# Fitting a nanobody to a clostridial peptidase C39-like protein

This site asks a binder to handle several kinds of chemistry at once. Acidic and basic side chains lie among exposed hydrophobic groups and polar loops, and any polar group buried on binding needs a partner to replace the water it loses. The target is a peptidase C39-like domain-containing protein from Clostridia, and the binder is a nanobody.

Target sequence: MILALAAVARNISIAAADKNDWGDDMNKIIEIPFPIPFYTQRVTEASWEKDGFSDFEEGLNWEMRGCGIASLRMILDAFLQQEGKPACEGQGEMIHKGLLQEAYKPGVGWIHQGLAKMAAEYGLLGIAHREKNAQDIAMEILEGRPCIISISPRFAGGKLDENGNPYGKGGHLVVAYGCEVDGEGKPLAFLVHHPSCFLEYNWPAHWASLAEVEASFSGNYIVFEKAEK

Starting nanobody: EVQLVESGGGLVQPGGSLRLSCAASGFTRGDYFDSWVRQAPGKGLEWIGRISSLGDTRYNPSLQSLVTISRDNSKNTLYLQMNSLRAEDTATYYCARIWLGPPGMEYWGQGTTVTVSS

This is the structural model for those sequences.
């Protein structure tokens, strides 16, 4: 079914089919109702300058810390496109903005509320949350709010790394913008953009099962919506 | 807590080769990236390259033909092989680990000095 590589095109027709009886026990797919672009973290000789890095070496050094900025840029540009506005800045310039705003702290990493506050320049309200669960993510999406969720990279929570240590929860930031729910509204799977500095792990429009999300999700997400006028 | 200790520095003749080691103790769960960085006397930091916990490497393009980064997971040790050394490669060499679990952390060694001189 999900053969399309574009996130937006395939899933809206489900809502019409859901009205074929009095019971609403059919699974539904719910998505943010506008396209969200995919951006990689990976920096190349062709991209670093347009992205606003000072040189290629800076890009190579920062790409591994780029998941929060890549995810933020995907959300910002989704909203900006809906308003007919120019795209936000490239990865390098957005990293520099985050550093100036102290959204990144050496020894700590990206501060979720710091990333959330960067959205204000672009007319969005971003709010960081903690101690949440998969049902909470599904409710945000149902209410039209895309999220940046904190998950183990590649949804690898509980799996062993090459040293025999289990991956924990969190550590990587991805955009969640759709979910499949059952007739009672329980999430079954989530549609995400999973950015990476590794070529093979850039996964646009990837479906992660509830089990994968529960094993990998830290309970922390950032939610976004248009700011009130 | 992760601790990183560099070793293998010393005096080497121009044209020579040297392998630096970075022994890690303590442990990081999840993905991390180990980097080599150097600082020549009176200069800023220069990034040499990195290897990830998954084995992926990236190098400073100006140094790529002269260096190789490798990792022995059984010894939790990072290596920097340097060849065709020149006087301008005289520097203090540091290893660093960036752990991207919550919260994200950066760990640095104290450095090992390489002097390239006749």
């Amino acid at each position: 079914m999900i053969l399309a590589l574009a996130a937006v095109a395939r899933n809206i027709s489900i809502a019409a089919a859901d009205k074929n009886d009095w019971g609403d026990d059919m699974n539904k797919i719910i998505e943010i109702p506008f396209p969200i672009p995919f951006y990689t973290q990976r920096v190349t000789e062709a991209s670093w300058e347009k992205d606003g890095f000072s040189d290629f070496e800076e890009g190579l050094n920062w790409e591994m810390r780029g998941c929060g900025i890549a995810s933020l840029r995907m959300i910002l540009d989704a909203f900006l496109q809906q308003e007919g506005k120019p795209a936000c800045e490239g990865q390098g310039e957005m990293i520099h903005k985050g550093l100036l705003q102290e959204a990144y702290k050496p020894g700590v990493g990206w501060i979720h509320q710091g990333l959330a506050k960067m959205a204000a320049e672009y007319g969005l309200l971003g709010i960081a949350h903690r101690e949440k669960n998969a049902q909470d993510i599904a409710m945000e999406i149902l209410e039209g709010r895309p999220c940046i969720i904190s998950i183990s990279p590649r949804f690898a929570g509980g799996k062993l790394d090459e040293n025999g240590n289990p991956y924990g929860k969190g550590g990587h930031l991805v955009v969640a913008y759709g979910c499949e729910v059952d007739g009672e509204g329980k999430p079954l799977a989530f549609l995400v953009h999973h950015p990476s500095c590794f070529l093979e792990y850039n996964w646009p429009a990837h479906w992660a099962s509830l089990a994968e999300v529960e094993a990998s999700f830290s309970g922390n997400y950032i939610v976004f919506e248009k700011a009130e006028k | 807590e992760v601790q990183l200790v560099e070793s293998g520095g010393g005096l080497v003749q121009p044209g020579g080769s040297l392998r630096l080691s970075c022994a890690a103790s303590g442990f990081t769960r999840g993905d991390y990236f180990d980097s080599w960085v150097r600082q020549a006397p009176g200069k800023g930091l220069e990034w040499i390259g990195r290897i990830s916990s998954l084995g992926d490497t990236r190098y400073n393009p100006s140094l790529q033909s002269l260096v190789t980064i490798s990792r022995d997971n059984s010894k939790n040790t990072l290596y920097l092989q340097m060849n065709s050394l020149r006087a301008e490669d005289t520097a203090t060499y540091y290893c660093a680990r960036i752990w991207l679990g919550p919260p994200g952390m950066e760990y640095w060694g104290q450095g090992t000095t390489v002097t390239v001189s006749s």

Numbering is sequential along each chain and follows no antibody scheme. Nothing here is measured in a lab: every structure and outcome is a computed prediction. Each design makes one replacement in the reference, the best nanobody so far.

## 1. P102D

Q: Would ordering P102D give me a better binder than I have now?

A: Yes, a far better one is predicted. In CDR3, proline rests against target G170, whereas aspartate hydrogen-bonds to target S150, S218 and N220. Its carboxylate probably satisfies a cluster of donors that proline cannot. D102 is carried forward.

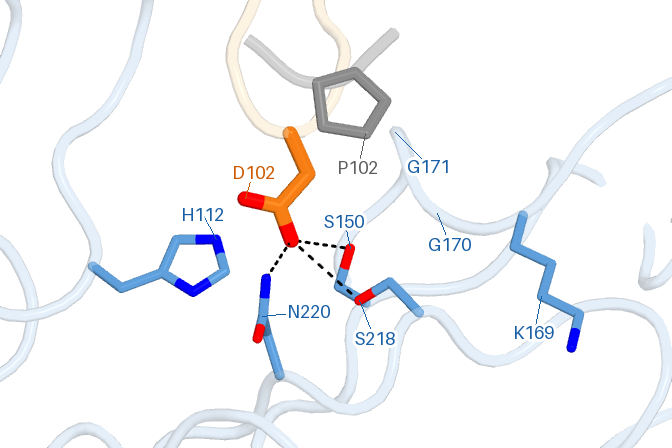
P102D beside target H112, S150, G170, S218 and N220, with the old side chain gray, the new one orange and target residues blue. Dashes in these pictures mark polar contacts in a single prediction; the discussion ignores those that don't recur across predictions.

## 2. F33Y

Q: Quick sanity check on F33Y: gain, loss, or wash?

A: A predicted loss. This CDR1 phenylalanine lies against target M64, C197 and F198. Tyrosine keeps M64 and hydrogen-bonds to target R65, but leaves the other two. The polar contact seems a poor trade for hydrophobic packing, and F33 stays.

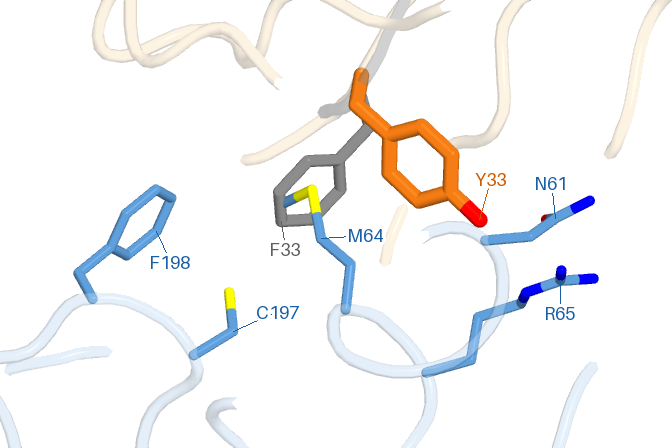
F33Y with target N61, M64, R65, C197 and F198.

## 3. G104I

Q: Rate G104I: helps, hurts, or neutral?

A: It hurts in the model. Glycine in CDR3 makes a backbone-to-backbone hydrogen bond with target V108. Isoleucine loses it and only grazes target C67, V108, G109 and G171. Its branched side chain may keep the backbones apart. G104 stays.

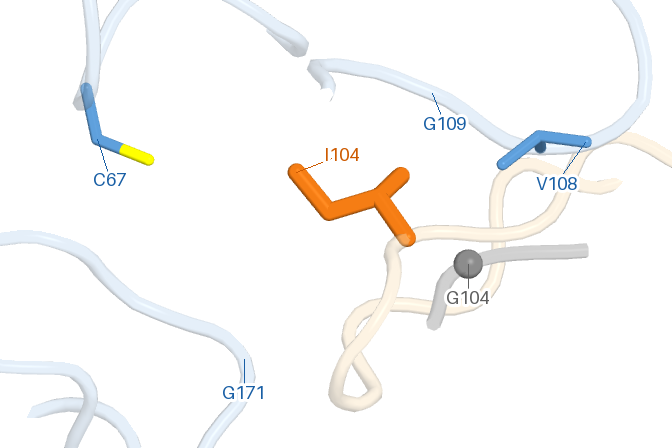
G104I with target C67, V108, G109 and G171.

## 4. D31R

Q: Would ordering D31R get me a better binder?

A: No, a far worse one is expected. The CDR1 residue still touches target P153 but loses its salt bridge to target R154, and binder F33 loses target C197 and F198. A long, positive side chain near R154 plausibly brings repulsion or crowding. The reference is unchanged.

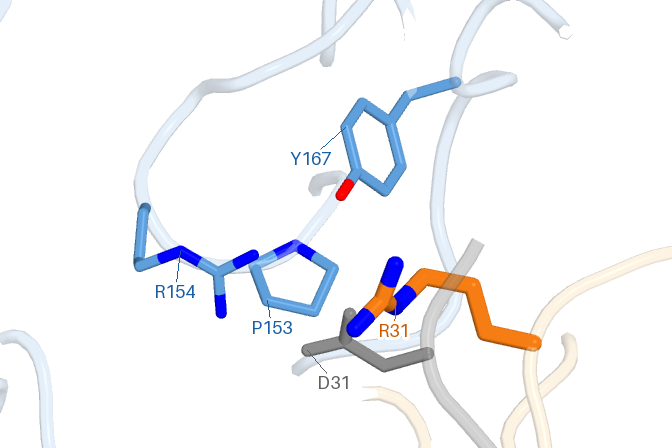
D31R with target P153, R154 and Y167.

## 5. D102V

Q: Quick check on D102V: gain, loss, or wash?

A: A computed loss. The hydrogen bonds to target S150, S218 and N220 disappear, and valine finds no lasting contact. A hydrocarbon side chain apparently has little to offer this polar patch. D102 stays.

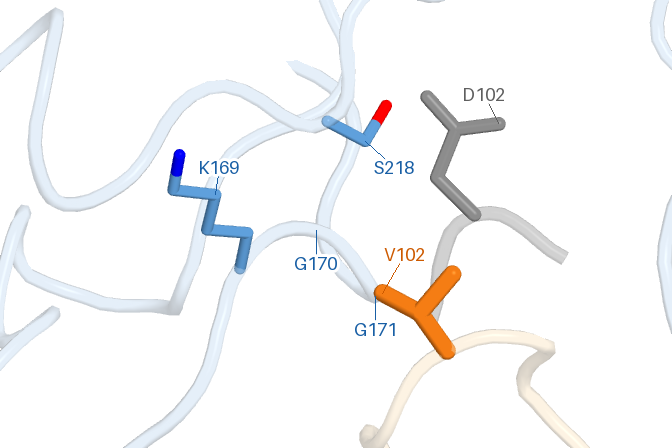
D102V with target K169, G170, G171 and S218, the old binder superimposed on the new pose.

## 6. R58N

Q: Rate R58N: helps, hurts, or neutral?

A: It hurts predicted binding badly. This CDR2 arginine forms a salt bridge with target E63, hydrogen-bonds to the backbone of target V43, and lies against target R42 despite their like charges. With asparagine, the model cannot place the binder reliably, so new contacts are unknown. Lost charge and reach are likely causes. R58 stays.

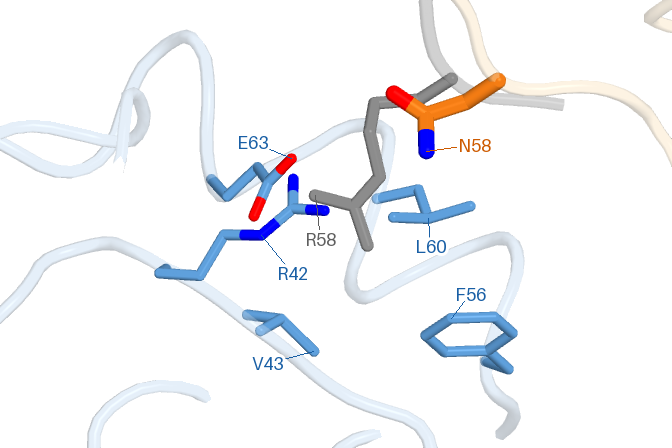
R58N with target R42, V43, F56, L60 and E63.

## 7. R58H

Q: Would ordering R58H improve on the reference?

A: No, the prediction is far worse. Again, no trustworthy binding arrangement emerges. Histidine is shorter than arginine and mostly neutral, so it probably cannot link target E63 and V43 in the same way. R58 stays.

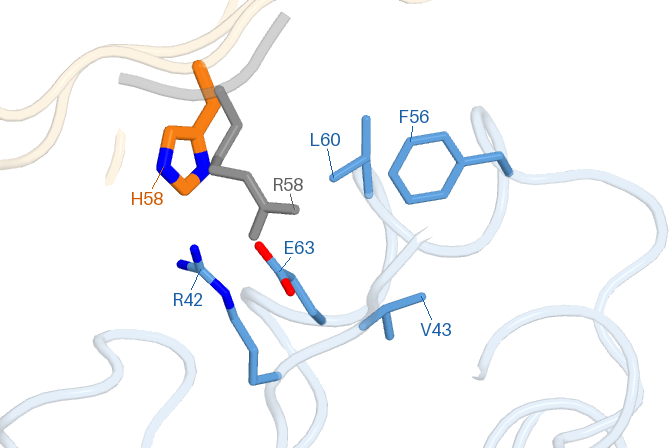
R58H with target R42, V43, F56, L60 and E63.

## 8. Y59P

Q: Quick sanity check on Y59P: gain, loss, or wash?

A: A modelled loss. The CDR2 tyrosine only brushes target L60, and proline has no persistent contact. Binder L54 also loses contact with target R154. These small changes explain little, though proline may distort the backbone beside binder R58. Y59 stays.

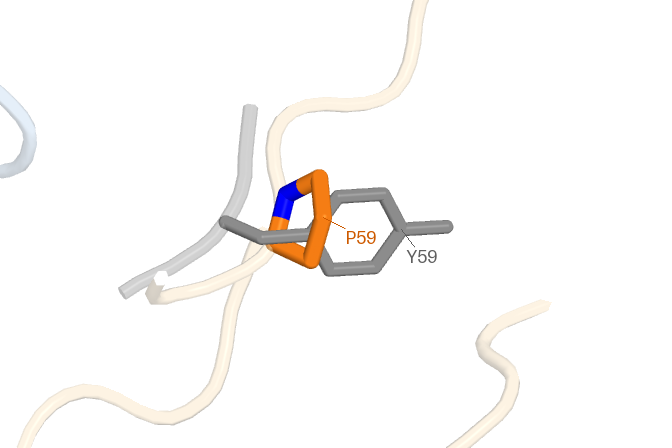
Y59P, with no target residue near enough to draw.

## 9. D56L

Q: Rate D56L: helps, hurts, or neutral?

A: It is predicted to hurt. Both side chains at this CDR2 position touch target F198, but with leucine, binder L54 loses its own contact with that ring. Leucine may disturb its neighbor's packing, and a new hydrogen bond from binder R50 to the target L60 backbone does not compensate. D56 stays.

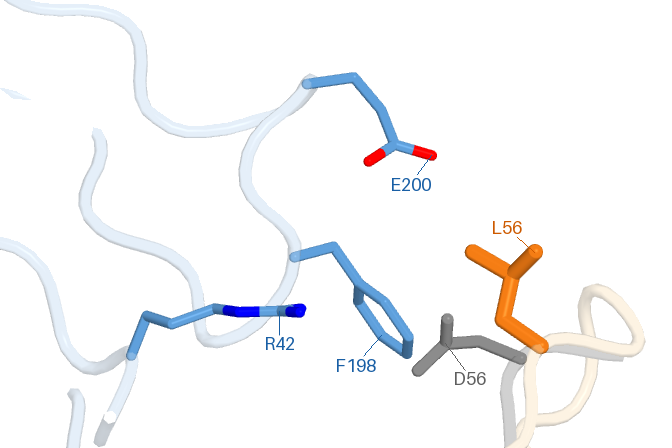
D56L with target R42, F198 and E200.

## 10. D31N

Q: Would ordering D31N give me a better binder than I have now?

A: Yes, a better one is predicted. Asparagine keeps target P153 but gives up the salt bridge to target R154. Binder P61 gains target E57, while binder F33 loses target C197 and F198. The contacts do not clearly explain the improvement. D31R shares those losses, which suggests that its penalty comes from arginine's charge or bulk. N31 is carried forward.

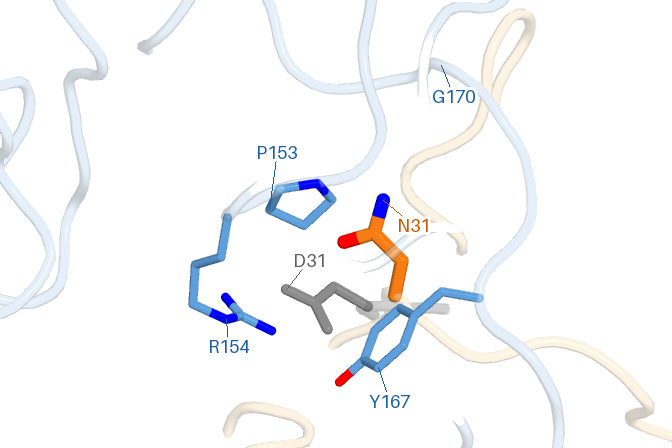
D31N with target P153, R154, Y167 and G170.

## 11. Y32K

Q: Quick check on Y32K: gain, loss, or wash?

A: A large predicted loss. The CDR1 tyrosine hydrogen-bonds to target N163, whereas lysine merely skims target M64. Packing is also lost between binder N73 and target N163, and between binder D102 and target G170. The rigid ring may help seat the surrounding loops. Y32 stays.

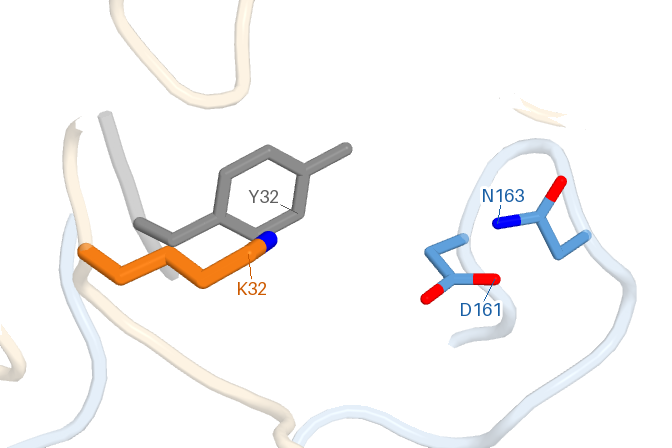
Y32K with target D161 and N163.

## 12. R58E

Q: Rate R58E: helps, hurts, or neutral?

A: It hurts severely in the model. No dependable pose is available to inspect. Glutamate would face target E63 with a like charge and cannot donate arginine's hydrogen bond to target V43. Since asparagine and histidine also fare far worse, losing arginine is probably the main problem. R58 stays.

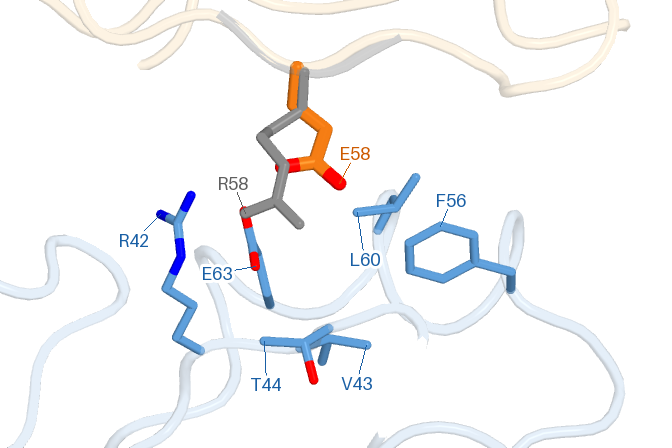
R58E superimposed on the earlier design's pose, with target R42, V43, L60 and E63.

## 13. D102P

Q: Would ordering D102P get me a better binder?

A: No, a far worse one is expected. Restoring proline turns the hydrogen bonds to target S150, S218 and N220 into glancing contacts. A salt bridge gained between binder E106 and target R65 does not make up the difference. As with valine, the missing side-chain acceptors seem decisive. D102 stays.

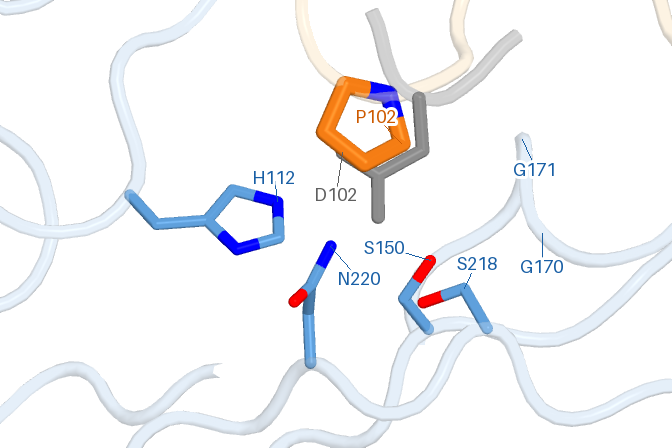
D102P with target H112, S150, G170, S218 and N220.

## 14. G30S

Q: Quick sanity check on G30S: gain, loss, or wash?

A: A predicted gain. Glycine in CDR1 scarcely reaches target D161, N165, P166 and Y167. Serine nestles against D161, N165 and Y167, hydrogen-bonds to D161, and forms a backbone-to-backbone hydrogen bond with P166. A small hydroxyl-bearing side chain appears to secure a loose contact. S30 is carried forward.

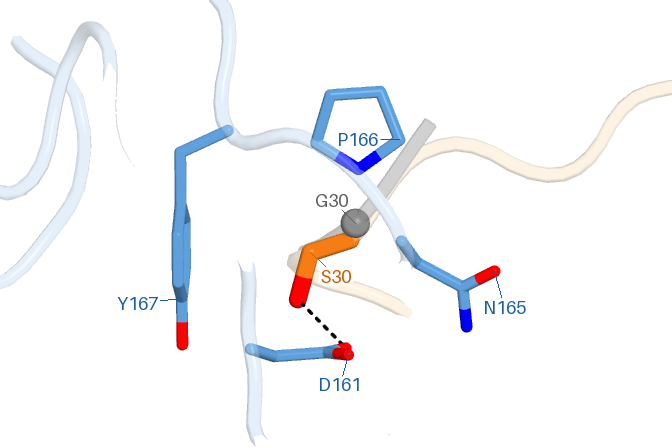
G30S with target D161, N165, P166 and Y167.

## What this target wants

The best design overall combines P102D, D31N and G30S. It is predicted to be far better than the start, and its interface is modelled with confidence.

Final nanobody: EVQLVESGGGLVQPGGSLRLSCAASGFTRSNYFDSWVRQAPGKGLEWIGRISSLGDTRYNPSLQSLVTISRDNSKNTLYLQMNSLRAEDTATYYCARIWLGDPGMEYWGQGTTVTVSS

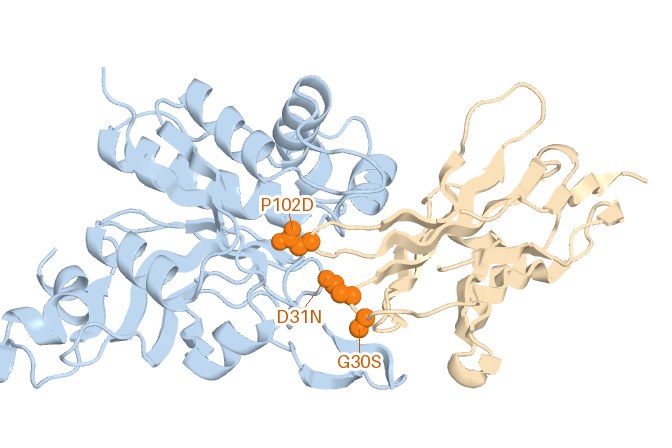
The whole final complex, with the target pale blue, the binder pale orange and side chains that differ from the start as orange spheres.

The predictions most strongly favor aspartate at binder position 102, facing target S150, S218 and N220, arginine at 58, linking target E63 and V43, and tyrosine at 32. They also favor small, neutral polar side chains at 30 and 31, and glycine at 104 for a close backbone approach. Around target M64 and F198, they prefer phenylalanine at binder position 33 and aspartate at 56.

On the binder, they argue against nonpolar residues at 102, shorter or acidic ones at 58, positive charges at 31 or 32, bulk at 104, tyrosine at 33, leucine at 56 and proline at 59.